A leucine on a surface helix lay at the centre of the binding site, with a second leucine and a glutamate beside it and largely charged loops nearby. The target was a Thiorhodovibrio response regulator with a CheY-like receiver domain and a winged-helix DNA-binding domain, and the sequence used may cover only one domain. The binder was a helical miniprotein of 80 residues. Nothing was measured in a laboratory: all structures and effects came from computational prediction.

Target sequence: MHILIVDDDPLAAELSAAILQAAGYQTLVAEQALDALEQLEANPDLDVVVSDMHMPLMNGIEFFAEVRERGYPCRFILLTGDAPEELQTQQPGLDACLLKDFSLEHSLPRLVAELTASRHEA

Starting binder sequence: SKSFEQQLQELQEEMRRVGEERQRQADEEYEREKQQARQQGEQAEQRAAEAYERRVGYLDLTLRVVFAARLGRIEAAAAQ

Computed backbone of the complex, before any changes:
């Protein structure tokens, strides 16, 4: 199972990649939404997308909408610096929204495990 | 070629430089949010302060985890 990390801040992308790799996941990184869409097309085994909310040109919500418009069935996790519950309420199609804080080291891999557990059952 | 000690020292300095730059960015964002919050009252000021503490905590996590990951790659290369 591969996880696509989308974040225009290379340091934030490296953090998310390191967290998930320490949990045993393989990761790919895209620094912008258009590159991420190319990665999704090229890699059909990408089951999870972890995207930052604030990116230039196409933000995380716009990117999520494009991923679903193109028919990709991956789980989509949005990382935000503020108000994840409000953002989730406004975008109920998101699989999850996580706060970028000190707890991300534990919350991100836990959430990925929870979101992908039912896929292994099917 | 660079020794392990040189690579470690360069990594430590890079993390220090990045940390200082990102801390400055967080401080600037906080000051901007604080000025906006003064128009909305005490509760908005509390939200700005909480956002700042989250950013600082996330920066601290980032620096620690990225340092450990990069150091691990340096150690693995040195063992070859």
């Amino acid at each position: 199972m591969h996880i696509l990390i989308v974040d225009d801040d290379p340091l934030a992308a490296e953090l998310s990649a390191a967290i998930l790799q320490a949990a045993g996941y393989q990761t790919l990184v895209a620094e912008q939404a258009l590159d991420a869409l190319e990665q999704l097309e090229a890699n059909p085994d990408l089951d999870v997308v972890v995207s930052d909310m604030h990116m230039p040109l196409m933000n995380g919500i716009e990117f999520f909408a494009e991923v679903r418009e193109r028919g990709y069935p991956c789980r989509f996790i949005l990382l935000t610096g503020d108000a994840p519950e409000e953002l989730q309420t406004q975008q109920p199609g998101l699989d999850a929204c996580l706060l970028k804080d000190f707890s991300l080291e534990h919350s991100l891999p836990r959430l990925v495990a929870e979101l992908t557990a039912s896929r292994h059952e099917a | 070629s660079k020794s392990f000690e040189q690579q470690l020292q360069e990594l430590q300095e890079e993390m220090r430089r990045v940390g200082e730059e990102r801390q400055r960015q967080a401080d600037e964002e906080y000051e901007r949010e604080k000025q906006q919050a003064r128009q909305q009252g005490e509760q908005a000021e509390q939200r700005a302060a909480e956002a700042y503490e989250r950013r600082v905590g996330y920066l601290d996590l980032t620096l620690r985890v990225v340092f450990a990951a990069r150091l691990g790659r340096i150690e693995a290369a040195a063992a070859q």

In the starting model, the binder's second helix made most of the contacts. Its Y58, L61, T62, V65 and V66 gathered around target L15, while R54 paired with target D82, and R70 and R73 with target E14. From the first helix, R22 reached target D9. Each round mutated the parent sequence, meaning the best design so far, and was judged against it. All mutations were in the binder.

Round 1 combined Y58→Q with L61→H, and the modelled interaction became much weaker. In the parent sequence, Y58 lay against target L15, K100 and D101, and L61 against target L15, F102 and E105. The variant could not be placed reliably on the target. Two polar side chains probably made a poor cover for the target leucine, although their effects were not separated.

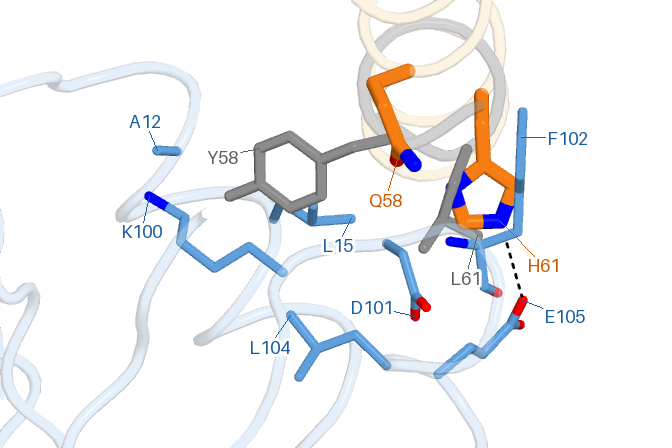
Y58→Q and L61→H near target L15, K100, D101, F102 and E105, with old side chains in gray, new ones in orange and target residues in blue. These views use one predicted model apiece and draw its polar contacts as dashes; some don't hold up in repeat predictions, and the text doesn't count them.

In round 2, V18→A and R70→K were predicted to impair binding severely. V18, on the first helix, had only grazed target L11, whereas R70 had rested on target E14 and formed a salt bridge with it. No dependable complex emerged. Lysine keeps the charge but lacks the reach and broad hydrogen-bonding group of arginine, which may have mattered, as may the smaller side chain at position 18.

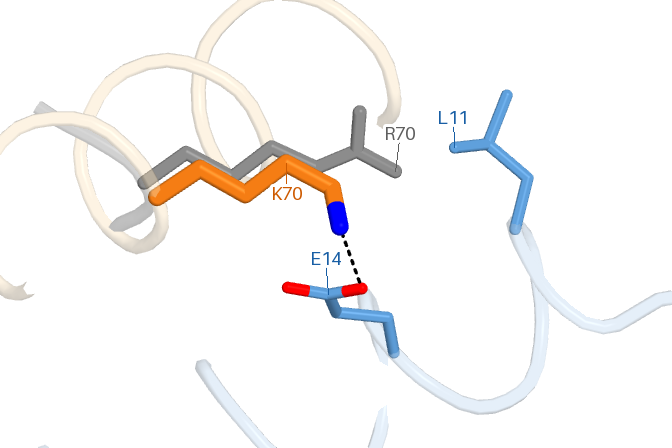
R70→K beside target L11 and E14.

The round 3 variant, carrying A49→R and Y58→F, underperformed in silico. Position 49, on the second helix, had no lasting contact with the target before or after. F58, which lacks the tyrosine hydroxyl, kept the contacts with target L15, K100 and D101 and added target L104, but binder L61 lost touch with target L15. The packing was thus rearranged, with a loss to set against the gain.

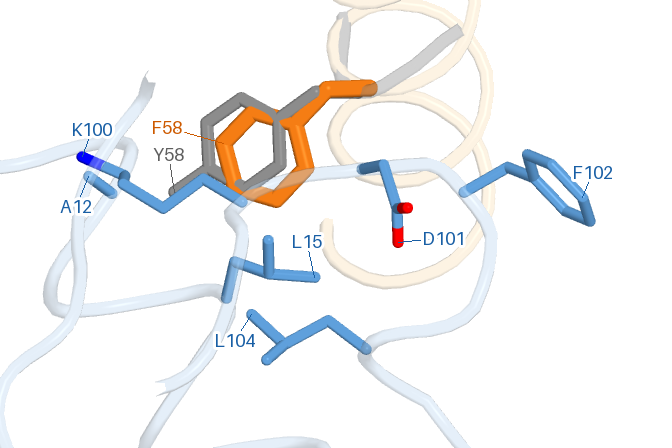
Y58→F among target L15, K100, D101 and L104.

Round 4 paired E45→Q with Y58→F, and the modelled interaction weakened. Neither glutamate nor glutamine at position 45, on the second helix, engaged the target consistently. F58 again reached target L104, and binder L61 again came away from target L15.

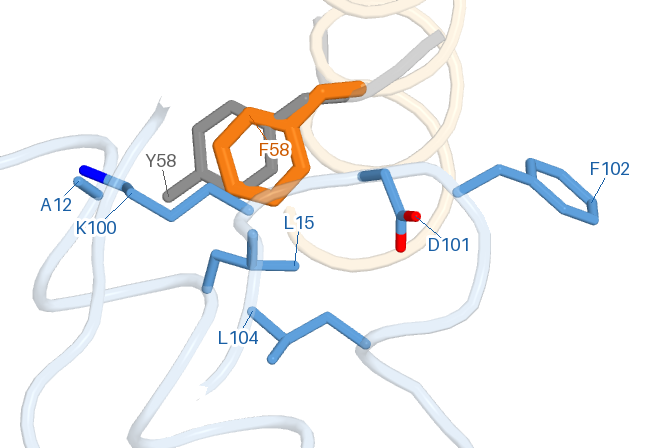
Y58→F with target L15, L104 and the K100 to F102 loop.

Y58→F and A68→G, made together in round 5, were predicted to impair binding. The ring added target L104 as before, while binder R70 stopped lying against target E14. Position 68 made no stable target contact, though glycine could have loosened the second helix. The mutation shared by these three rounds suggested a cost of F58 in this parent sequence, but it was not tested alone.

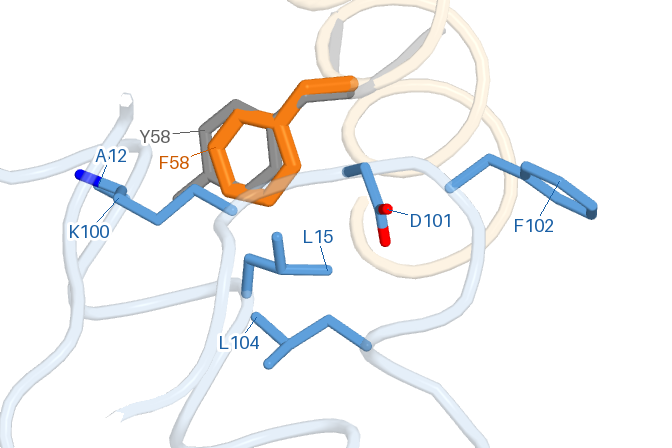
Y58→F next to target A12, L15, K100 and L104.

Round 6 made the single mutation R55→Q, which underperformed by a wide margin in silico. R55 sat on the second helix without a persistent target contact, yet the variant had no convincing docked arrangement. The contacts did not explain this. The arginine may have supported the binder's fold or offered useful charge near an acidic surface.

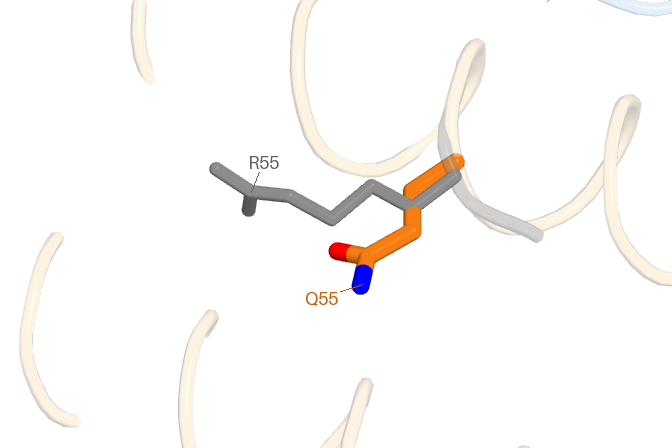
R55→Q, with no target residue close enough to be drawn.

With R70→K and R73→E in round 7, the modelled interaction grew far weaker. Both arginines, on neighbouring turns of the second helix, had formed salt bridges with target E14, and the variant's position on the target was uncertain. Shortening one cation and reversing the other's charge plausibly left the target glutamate with a poorer partner and a repulsive neighbour.

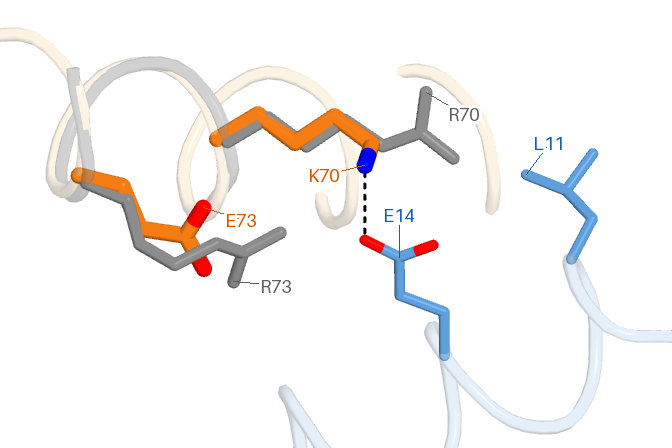
R70→K and R73→E near target L11 and E14.

Round 8 introduced A69→I alone and was predicted to impair binding greatly. The alanine, on the second helix, had just brushed target A18, and with isoleucine no reliable binding mode was found. A bulky, branched side chain probably did not fit where the binder and target helices approached each other.

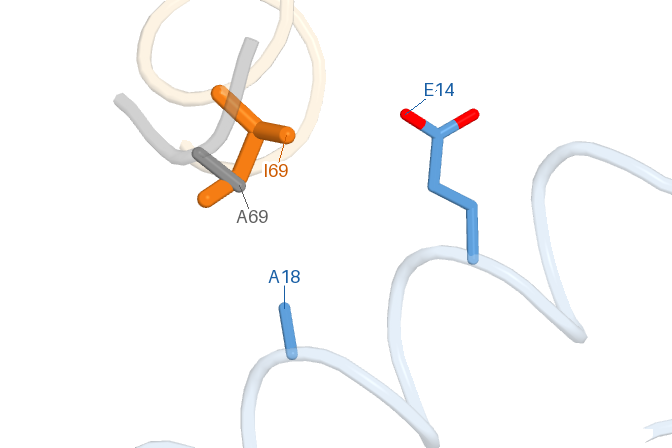
A69→I opposite target E14 and A18.

In round 9, R54→K with G57→E underperformed heavily in silico. Besides its salt bridge with target D82, R54 had donated a hydrogen bond to the backbone of target G81 and lain along target L99 and D101. G57 had made glancing contact with target F102. The variant gave no trustworthy complex. Lysine would struggle to reproduce that network, and a new glutamate near acidic loops could be repelled, so either mutation might have been responsible.

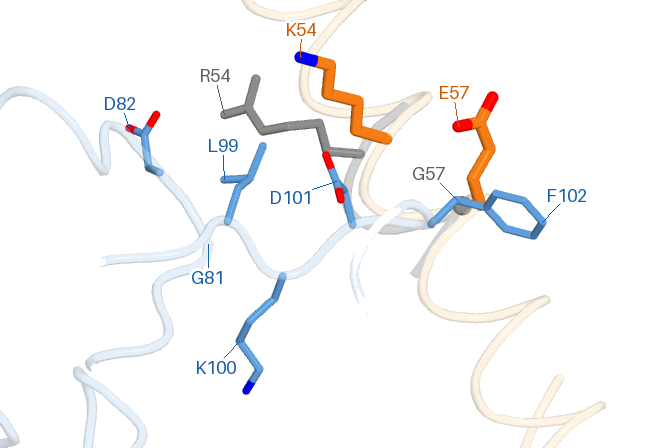
R54→K and G57→E with target G81, D82, L99, D101 and F102.

R22→K and A69→P followed in round 10, and the modelled interaction weakened sharply. R22 had bridged to target D9 and leaned on target L11, while A69 had sat at the edge of contact with target A18. The variant could not be docked with confidence. Proline interrupts helical hydrogen bonding and may have distorted the second helix, and lysine may also have served the target aspartate less well.

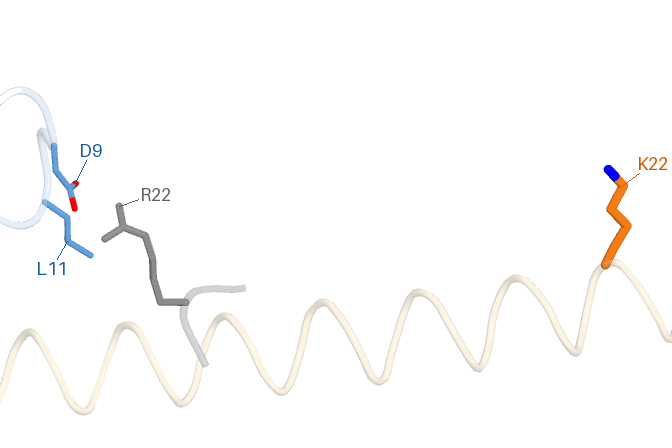
R22→K near target D9 and L11, with the variant laid onto the pose of the parent sequence.

Round 11 made the single mutation Y30→H, which was predicted to improve binding. Neither residue at this first-helix position held a steady contact with the target, so the contacts offered no explanation. An indirect effect on how the binder's helices sat together was possible. H30 was carried forward in the new parent sequence.

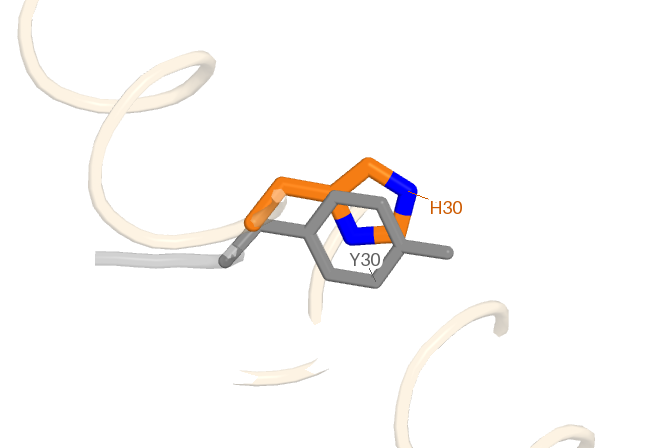
Y30→H, with no target residue within drawing distance.

The round 12 variant, with G57→M and Y58→S, greatly underperformed the parent sequence in silico. G57 had lightly touched target F102, and Y58 had covered target L15, K100 and D101. No credible pose was obtained afterwards. Serine was presumably too small to replace the ring, and methionine may have crowded the target loop.

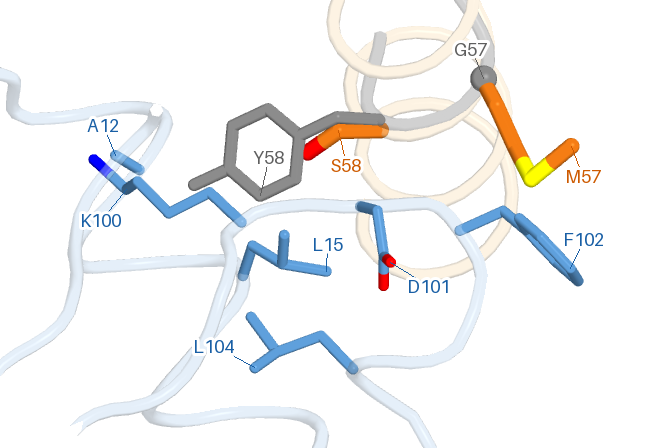
G57→M and Y58→S laid onto the pose of the parent sequence, near target L15, K100, D101 and F102.

Round 13 combined A48→V with G72→A, and the modelled interaction became stronger. Both positions lay on the second helix, and neither contacted the target consistently before or after. Alanine favors a helix more than glycine does, so a steadier scaffold was one possible cause, but the gain could not be assigned to either mutation. Both joined H30 in the parent sequence.

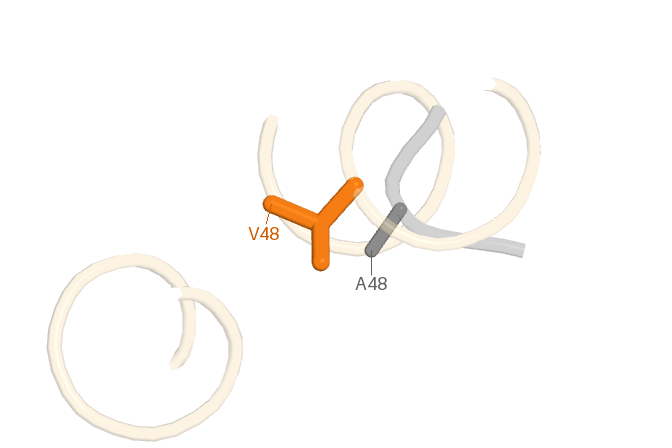
A48→V, with no target residue near enough to appear.

In round 14, Y58→A and L61→Y were predicted to impair binding severely. The contacts of Y58 with target L15, K100 and D101, and of L61 with target L15, F102 and E105, gave way to a poorly defined complex. A ring one turn further along apparently could not stand in for the one removed. Alanine may have left a gap, and tyrosine may have been too large for the leucine's place.

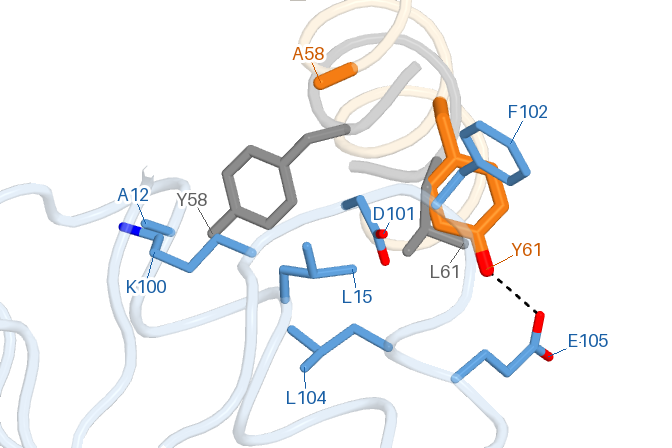
Y58→A and L61→Y among target L15, K100, D101, F102 and E105.

Y58→E and R64→Y, in round 15, made the modelled interaction much weaker. E58 formed a salt bridge with target K100 but gave up target L15 and D101. R64, on the second helix, had paired with target E105 in this parent sequence, whereas Y64 scarcely reached it. Binder R54 also lost its packing against target L99 and D101, as did binder L61 against target E105. The new ion pair evidently did not make up for these losses.

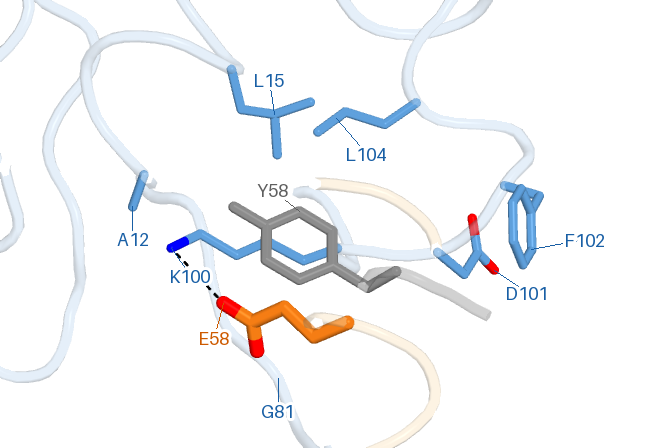
Y58→E beside target L15, G81, K100 and D101.

Round 16 tested Y58→D alone, and it underperformed badly in silico. With a short carboxylate replacing the ring that had lain on target L15, K100 and D101, the binder had no well-defined placement. This isolated the importance of position 58. Aspartate probably covered the target leucine poorly and brought like charge close to target D101.

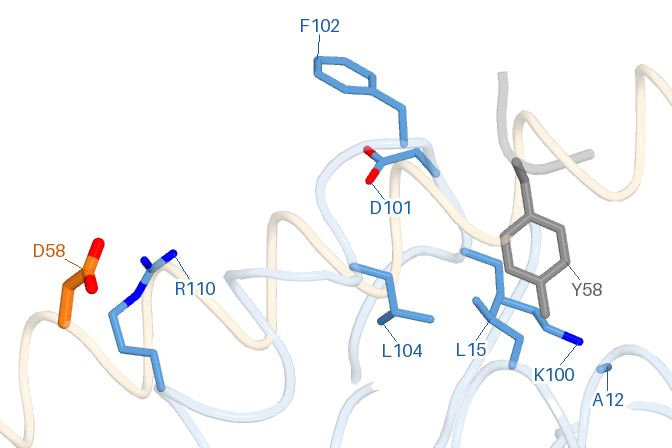
Y58→D laid onto the pose of the parent sequence, near target L15, K100, D101 and L104.

In round 17, R73→E alone was predicted to impair binding greatly. R73 made only marginal contact with target E14 in this parent sequence, yet the variant could not be positioned with any certainty. Repulsion between the two glutamates seemed a likelier cause than the loss of so light a contact, a reading that also fitted round 7.

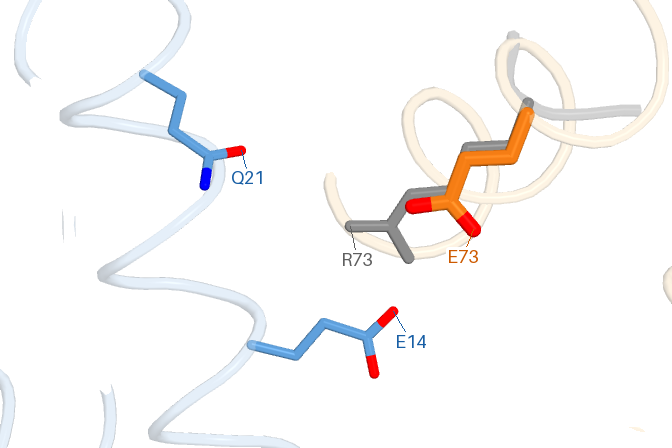
R73→E near target E14 and Q21.

Round 18 paired E29→R with Y58→F, and the variant outperformed the parent sequence in silico. Position 29, on the first helix, had no sustained target contact with either side chain. F58 kept target L15, K100 and D101 and gained target L104, while binder L61 left target L15. The same exchange had accompanied poorer predictions in rounds 3 and 4, so it did not explain the gain. R29 may have made the binder's charge better suited to this acidic target, or the mutations acquired since may have changed how F58 was tolerated. Both mutations were kept.

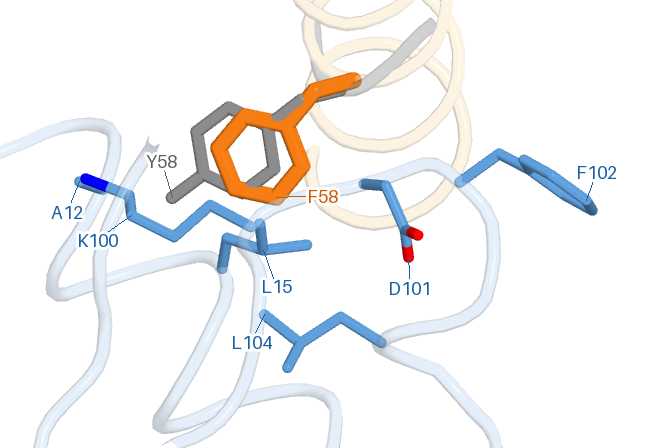
Y58→F surrounded by target L15, K100, D101, F102 and L104.

The round 18 design was the best overall and far outperformed the starting binder in silico, with a confidently predicted interface. It carried E29→R, Y30→H, A48→V, Y58→F and G72→A, of which only F58 steadily touched the target.

Final binder sequence: SKSFEQQLQELQEEMRRVGEERQRQADERHEREKQQARQQGEQAEQRVAEAYERRVGFLDLTLRVVFAARLARIEAAAAQ

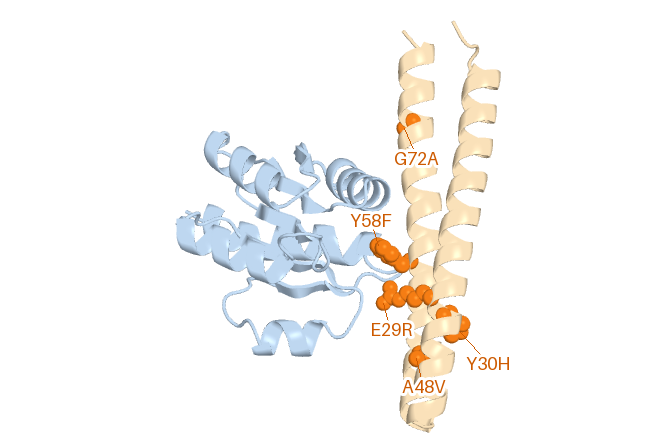
The whole final complex, with the target in pale blue, the binder in pale orange and the side chains that differ from the start as orange spheres.

Taken together, the predictions favored a helix that laid a largely nonpolar face over target L11 and L15. Binder position 58 called for an aromatic ring, either tyrosine or phenylalanine, with no consistent advantage for phenylalanine. Every variant with a small, acidic or other non-aromatic residue there fared much worse, although only aspartate was tested alone. Binder T62, V65 and V66 completed this face and were never varied. L61 lay against target F102 and E105 and was replaced only together with Y58.

Around that patch, the favored designs placed arginines opposite the target's acids: binder R22 at target D9, R54 at target D82 and the G81 backbone, R64 at target E105, and R70 and R73 at target E14. The predictions argued against glutamate at binder position 73 and, less conclusively because other mutations came with it, against lysine at 22, 54 or 70. They also favored a small, helix-compatible residue such as alanine at position 69, and keeping R55 despite its lack of a steady contact. Every predicted gain included a mutation outside the contact surface, so the predictions favored varying the scaffold while preserving the aromatic ring, the nonpolar face and the surrounding arginines.